# Shaping an antibody against an ArsR/SmtB transcription factor

The target is an ArsR/SmtB family transcription factor from Micrococcales: MDMPAALFAARSLDSDHDLVPLVAVFNALGHKHRLSILRALLQAAEPLSVPELRVLVSGPATVLEHLKTLKAAGFVEIVGQGRASKWQVVPGSLDRAATLIASDGRQIPETAV

The starting antibody Fv, numbered sequentially along each chain: VH: QVQLVQSGAEVKKPGSSVKVSCKASGGSLRRSLVSWVRQAPGQGLEWMGWITQLTGNTNYAQKFQGRVIITADESSNTAYMELNSLKSEDTAVYYCAKTTVKEEYDSDGDYYEIDIIWGQGTMVTVSS VL: DIVLTQTPLSLPVSLGDQASISCRSSQSLLDSDGNTNLHWYLQKPGQSPKLLIYKVSNRHSGVPDRFSGSGSGTDFTLKISRVEAEDLGVYFCSQIGYAYRITFGAGTKLELK

Co-folded model of the target and the binder:
């Protein structure tokens, strides 16, 4: 993918190794309905079932498929067993994704604290 | 048990606005869909729109698009419906209705139960 | 929007009769997850509507088993096996479907002959 003008101020994305995790993040999060599901899970501050998400999320009948996509990328997880299972955001997953987006992998501490 | 208590009856002049409140007690609106439905005298039910309080998403019936504003306030556990530019044909009882989901493992082809609770209704009369 | 057509609009009965009310939608109510969000309400004079049947055939808590719902796709039926006095009033079908817009049938008034 060519570097768009908006990204030339960011650190270089020089190799396929650096791009693979970043592409996975954008693939998982680059959907209105998946972002709506994540928002609902974060706002609820508790695990939610598929039927609960269907009530709370404006959009698709395919909530479960979106949850599976988010799970495969490490953003959500199942809690509980069998029919009682619910979904929640994996702790720290969004923070790790934000760090990946903001850096080229060569971090220098902001201060010598 | 959850109850929805709506604000009192109102008499309005054409061209004015009305804002009806719907306060939940015994339970939260947070994980629910709140719909607004009106019923003109002797007529059927007419959906106006809904809000999901947790996400802030709204959806309005086309007939009311541009005239209706549905909001919710988490701190007071209250939903609101404002209807602008009132006309005599807007004379109706206005209901709020709350949809929630309970988990259900043995439902027919589905594993959740739906519960829908209606407020008592608010009569709005628009007359010159 | 999806149009729901109820028939009949008025249904005179004697107590103990079987009653049958039809609701037909302008398009299929089956969503991509296999769910059909068609509901039935009873509104008694001077009261708010009350849920009877959710998702075609599921009786809401406290609804007598003389009420049953059936149907699929575009054609749905509410049946009352033996009408009692407390069953009199106006019955509505409703759907929440494509793009989560809600519509109602015009209602069926169940009344004594």
């Amino acid at each position: 993918m060519d570097m768009p003008a908006a990204l030339f101020a960011a650190r270089s994305l020089d190799s396929d190794h650096d791009l693979v995790p970043l592409v996975a993040v954008f693939n998982a999060l680059g959907h209105k309905h998946r972002l709506s599901i994540l928002r609902a899970l974060l706002q609820a501050a508790e695990p939610l079932s598929v039927p609960e998400l269907r009530v709370l999320v404006s959009g698709p009948a395919t909530v479960l498929e979106h949850l599976k996509t988010l799970k495969a990328a490490g953003f959500v997880e199942i809690v509980g067993q069998g029919r009682a299972s619910k979904w929640q955001v994996v702790p720290g997953s969004l923070d790790r994704a934000a760090t990946l987006i903001a850096s080229d992998g060569r971090q220098i501490p902001e201060t010598a604290v | 048990q959850v109850q929805l208590v709506q604000s009192g009856a109102e008499v309005k002049k054409p061209g004015s606005s009305v804002k009806v409140s719907c306060k939940a007690s015994g339970g939260s609106l947070r994980r629910s869909l709140v719909s607004w439905v009106r019923q003109a005298p002797g007529q059927g039910l007419e959906w106006m729109g809904w809000i999901t309080q947790l996400t802030g998403n709204t959806n309005y019936a086309q007939k009311f698009q541009g005239r209706v504003i549905i909001t919710a306030d988490e701190s007071s556990n209250t939903a609101y419906m404002e209807l602008n530019s009132l006309k005599s044909e807007d004379t109706a009882v206005y209901y709020c209705a709350k949809t929630t989901v309970k988990e259900e493992y043995d439902s027919d082809g589905d594993y959740y139960e739906i519960d829908i609770i209606w407020g008592q209704g608010t009569m709005v009369t628009v007359s010159s | 929007d999806i149009v729901l057509t109820q028939t009949p609009l008025s249904l005179p009965v004697s107590l103990g009769d079987q009653a049958s009310i039809s609701c037909r939608s302008s398009q299929s109510l089956l969503d991509s997850d296999g769910n059909t969000n068609l509901h039935w309400y009873l509104q008694k004079p001077g009261q708010s509507p009350k849920l009877l049947i959710y998702k075609v055939s599921n009786r809401h808590s406290g609804v007598p088993d003389r009420f049953s719902g059936s149907g699929s796709g575009t054609d749905f039926t509410l049946k009352i096996s033996r009408v009692e006095a407390e069953d009199l009033g106006v019955y509505f079908c409703s759907q929440i479907g494509y793009a989560y817009r809600i519509t109602f049938g015009a209602g069926t008034k169940l009344e004594l002959k």

All structures and binding outcomes here are computed predictions, with no measurements behind them.

## CDR-H2 and the surrounding loops

What happens when heavy-chain T55F and Y111F join light-chain S32L?

Result: Predicted binding is weaker. Heavy-chain T55, in CDR-H2, hydrogen bonds to the target's L56 backbone, which a phenylalanine side chain cannot do. Heavy-chain Y111 has no steady contact, and light-chain S32 only grazes target A61 and T62. The variant cannot be placed reliably, so the cause is uncertain.

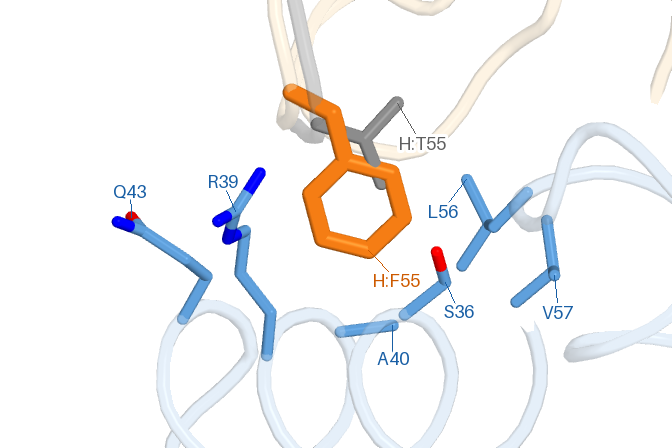
Heavy-chain T55F laid onto the earlier pose, with the old side chain gray, the new one orange, and target residues including A40, Q43 and L56 blue. Here and below, any dashes link polar atoms that lie close in one sampled model; only those that persist from model to model count as bonds in the text.

How does heavy-chain L54A fare with light-chain Y100F?

Result: The pair is predicted to impair binding. Heavy-chain L54 rests against the target's helical Q43, A44 and L56, while light-chain Y100 hydrogen bonds to the backbone of target G59 and P60. Losing either leucine's bulk or tyrosine's hydroxyl could matter, but there is no dependable new pose to check.

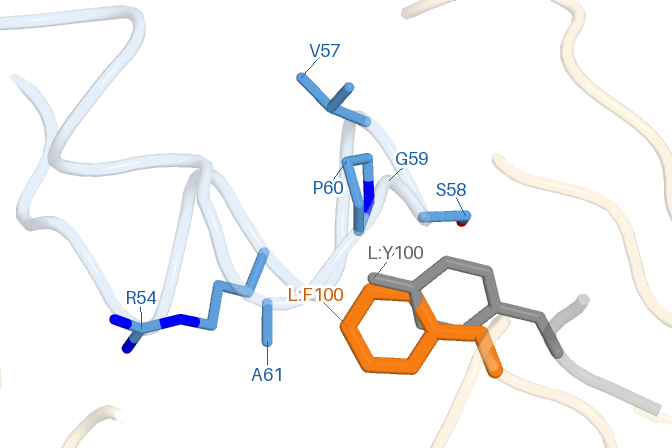
Light-chain Y100F beside target S58, G59 and P60.

What about heavy-chain T55F and Y105T with light-chain S32D?

Result: This design is expected to be a weaker binder. It replaces both the threonine bonded to target L56 and the tyrosine lying against target R83, and its own pose is unresolved. Heavy-chain T55F is now a suspect in two losses, though neither isolates it.

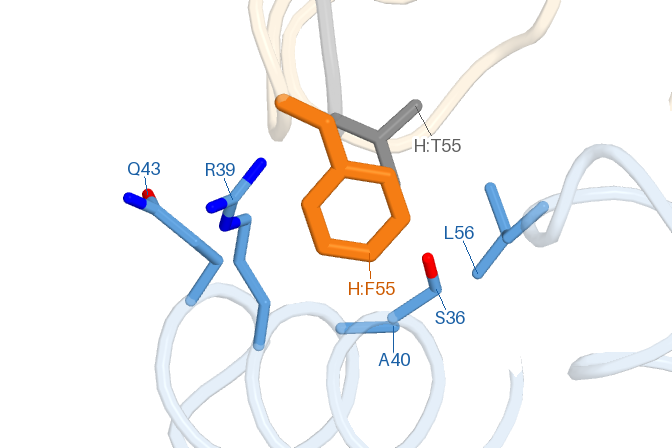
Heavy-chain T55F overlaid on the earlier pose, near target R39, A40, Q43 and L56.

What does heavy-chain Y105D do alone?

Result: Predicted binding is about the same, so the starting antibody remains the working design. This CDR-H3 position loses target R83, and CDR-H2 loses its hydrogen bond to target L56 and a contact with S58. These interactions appear dispensable here.

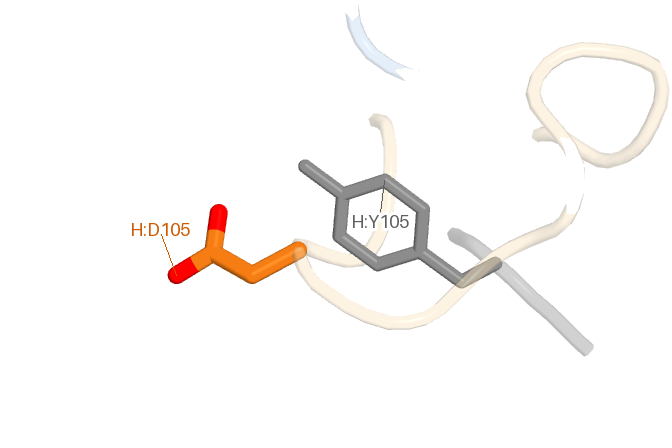
Heavy-chain Y105D, with the old binder laid onto the new pose and no target residue close enough to draw.

## CDR-H1, CDR-L3 and their neighbours

How do heavy-chain R31K and light-chain Y98D and Y100N work together?

Result: They give a predicted gain, and all three enter the working design. Heavy-chain K31 keeps arginine's salt bridges to target E46 and E52 and meets L48, while heavy-chain R30 gains a bridge to E46. Light-chain D98 brushes the target's G59–A61 loop, where tyrosine had no steady contact, and light-chain N100 retains the hydrogen bond to G59. Small polar side chains plausibly suit this exposed backbone, but no single swap can take the credit.

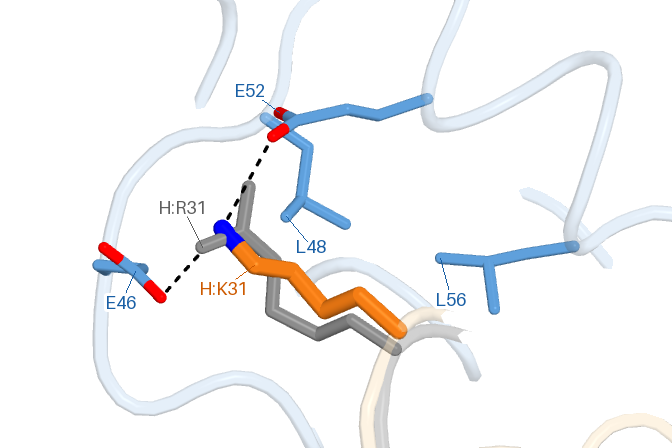
Heavy-chain R31K among target E46, L48, E52 and L56.

What follows from heavy-chain T55I?

Result: Predicted binding hardly moves, and the swap is not kept. In the working design, threonine sits against target A40. Isoleucine reaches R39 as well, but heavy-chain R30 loses its bridge to target E46. The hydroxyl at position 55 seems unnecessary.

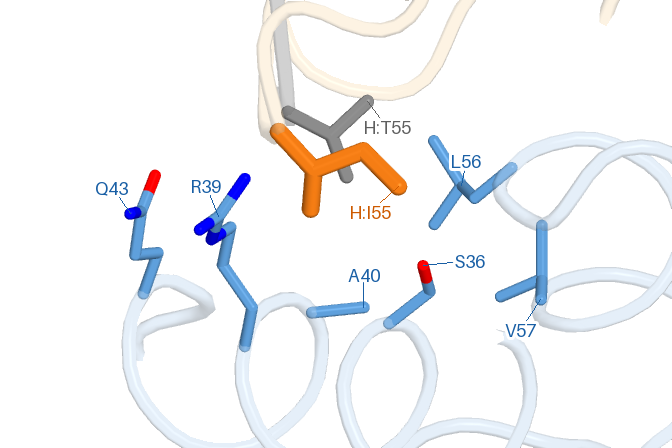
Heavy-chain T55I near target R39, A40 and L56.

And heavy-chain V101G with D106Y?

Result: No clear change in binding is predicted, so the working design stands. Glycine only skims target P51, where valine fitted closely, and tyrosine loses aspartate's faint contact with target R83. The pose shifts, and target R54 trades its salt bridge with light-chain D33 for contact with heavy-chain Y112, perhaps offsetting the losses.

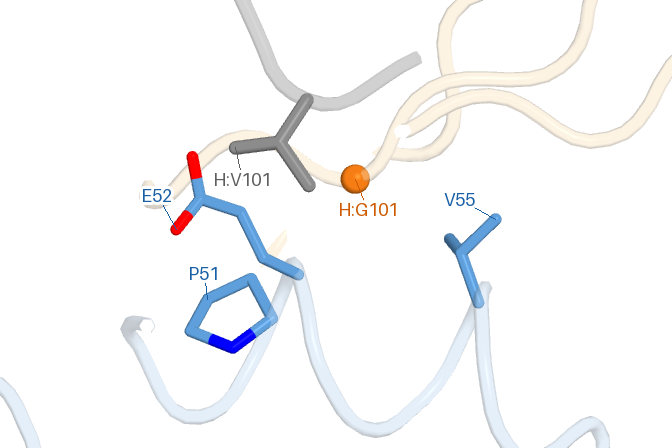
Heavy-chain V101G beside target P51, E52 and V55.

How does heavy-chain D106Y behave by itself?

Result: Predicted binding is again level, and aspartate stays. Either side chain only grazes target R83. Elsewhere, heavy-chain N57 gains a hydrogen bond to target R39, while light-chain D31 loses target A61.

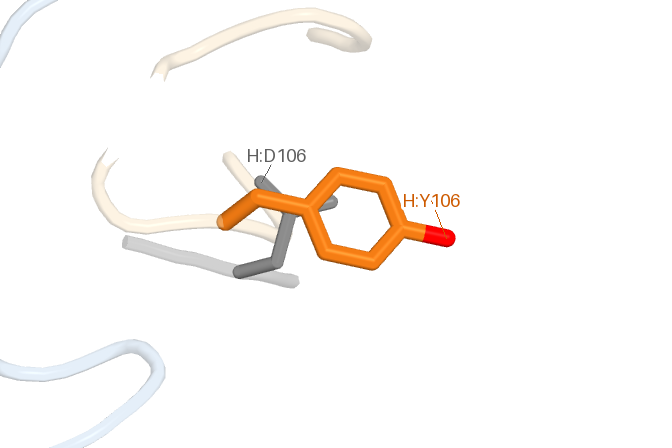
Heavy-chain D106Y, with no target residue near enough to show.

What if heavy-chain R30N and L33N accompany light-chain D33Q?

Result: Predicted binding is far weaker, and the design is dropped. Heavy-chain R30 hydrogen bonds to the target's Q43 backbone, lies against A44 and pairs with E46. Light-chain D33 pairs with target R54, while heavy-chain L33 scarcely reaches target V55. Neutral amides cannot replace those salt bridges, a plausible cause, although the swaps are not separated and no reliable pose emerges.

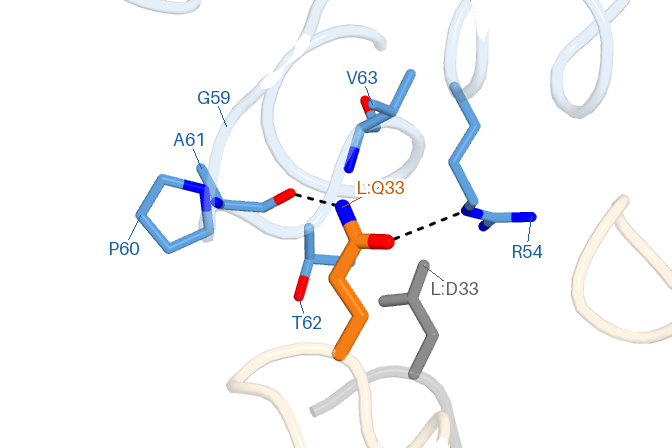
Light-chain D33Q near target R54, A61 and T62.

## CDR-H3 and CDR-L3 at the target's loops

What does heavy-chain D110L change?

Result: It is predicted to strengthen binding and joins the working design. Aspartate has no steady partner, whereas leucine settles against target A84, whose methyl group probably favors a nonpolar neighbour. Heavy-chain Y111 now meets target R83, and heavy-chain Y112 moves from target P51 to S49 and A84, so the benefit may extend along CDR-H3.

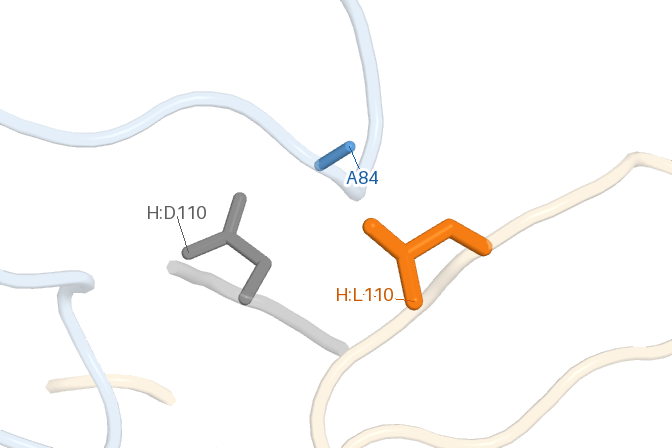
Heavy-chain D110L beside target A84, with the old binder laid onto the new pose.

How about heavy-chain Y112D?

Result: The swap brings a predicted loss and is left behind. Tyrosine lies across target S49, A84 and K86 and hydrogen bonds to the A84 backbone. Aspartate instead bonds to S49 and touches P51, which apparently cannot replace the ring's reach and broad surface.

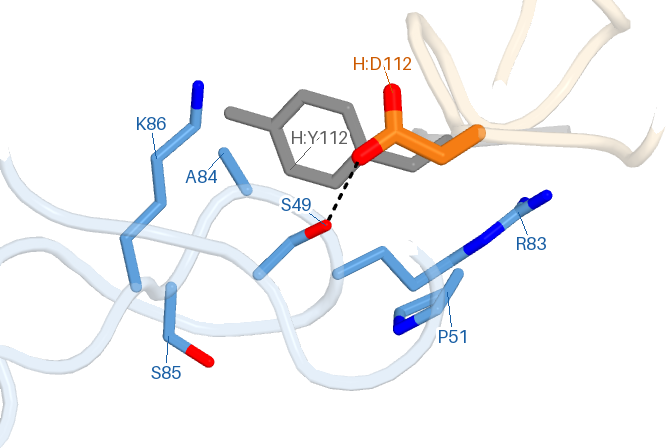
Heavy-chain Y112D among target S49, P51, A84 and K86.

What happens when heavy-chain Y112D comes with light-chain A99D?

Result: This design is expected to be a much weaker binder, and the working design is unchanged. Neither aspartate holds a steady contact, so tyrosine's interactions vanish along with alanine's slight touch on target S58 and G59. Light-chain D31 also loses target A61. In this combination, A99D seems to deepen the loss.

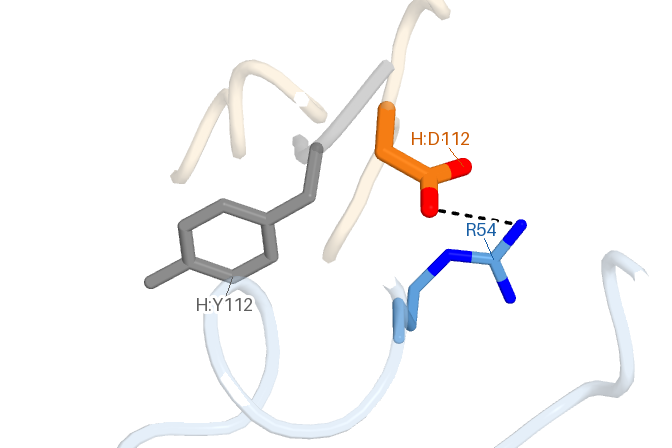
Heavy-chain Y112D and target R54, with the old binder laid onto the new pose.

What happens when light-chain I96T comes with light-chain A99D?

Result: Predicted binding is stronger, and both swaps carry forward. Their own contacts do not explain it: before and after, position 96 has no steady partner and position 99 only brushes target S58 and G59. The effect may be indirect, since light-chain D98 gains a backbone hydrogen bond with target G59, the heavy-chain D108 backbone bonds to target R83, and heavy-chain K31 settles against target E46. A possible repulsion between light-chain D33 and target E65 also disappears, but it does so in both Y112D designs too.

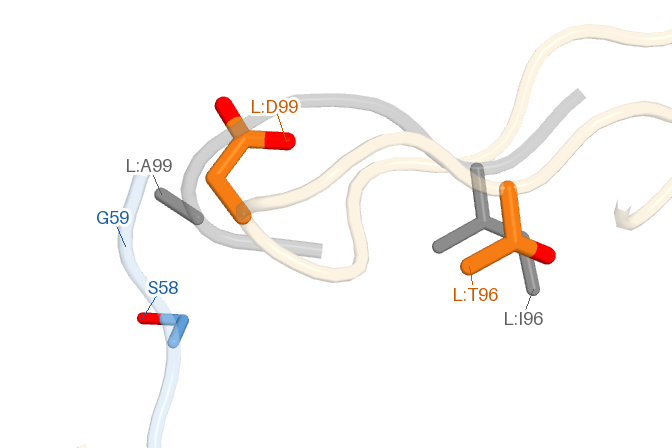
Light-chain I96T and A99D with target S58 and G59.

## CDR-H2 beside target V55 and L56

Where do heavy-chain T52V and T58R lead?

Result: Predicted binding stays about the same, and neither is kept. Valine, shaped much like threonine, preserves the contact with target L56, while position 58 has no steady partner either way. Heavy-chain T99 gains target V55, but heavy-chain R30 loses its interactions with target A44 and E46.

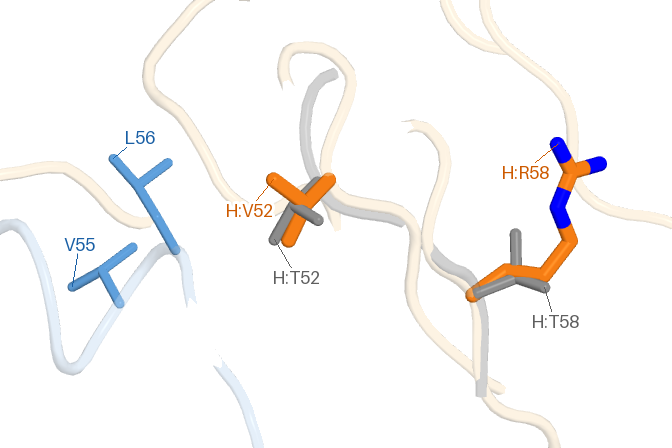
Heavy-chain T52V and T58R with target V55 and L56.

## What this target wants

The best design carries heavy-chain R31K and D110L with light-chain I96T, Y98D, A99D and Y100N. Its interface is confidently modelled, and its predicted binding is far stronger than the starting antibody's.

Its sequence: VH: QVQLVQSGAEVKKPGSSVKVSCKASGGSLRKSLVSWVRQAPGQGLEWMGWITQLTGNTNYAQKFQGRVIITADESSNTAYMELNSLKSEDTAVYYCAKTTVKEEYDSDGLYYEIDIIWGQGTMVTVSS VL: DIVLTQTPLSLPVSLGDQASISCRSSQSLLDSDGNTNLHWYLQKPGQSPKLLIYKVSNRHSGVPDRFSGSGSGTDFTLKISRVEAEDLGVYFCSQTGDDNRITFGAGTKLELK

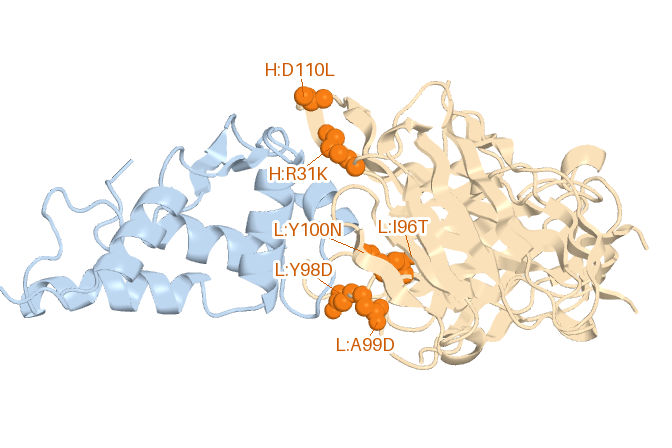
The final complex, with the target pale blue, the binder pale orange and the changed side chains as orange spheres.

The predictions favor complementary charges. Positive side chains at heavy-chain 30 and 31 face target E46, with 31 also reaching E52, while aspartates at light-chain 33 and 98 pair with target R54. Light-chain 100 appears to suit a hydrogen-bond donor, and its asparagine ends up bonded to the backbone of target R54 and V55.

They also favor nonpolar and aromatic surface: heavy-chain L54 against target Q43, A44 and L56, heavy-chain L110 on target A84, and heavy-chain Y111 and Y112 along the target's R83–K86 stretch. The evidence is clearest for L110 and Y112, each tested by a single swap.

The models argue against aspartate at heavy-chain 110 or 112. Less certainly, because these swaps come in groups, they disfavor shrinking heavy-chain L54, placing phenylalanine at heavy-chain 55 or light-chain 100, and neutralizing heavy-chain R30 and light-chain D33 together. Light-chain A99D appears in both a predicted gain and a large predicted loss, so it needs to be judged with the swaps that accompany it.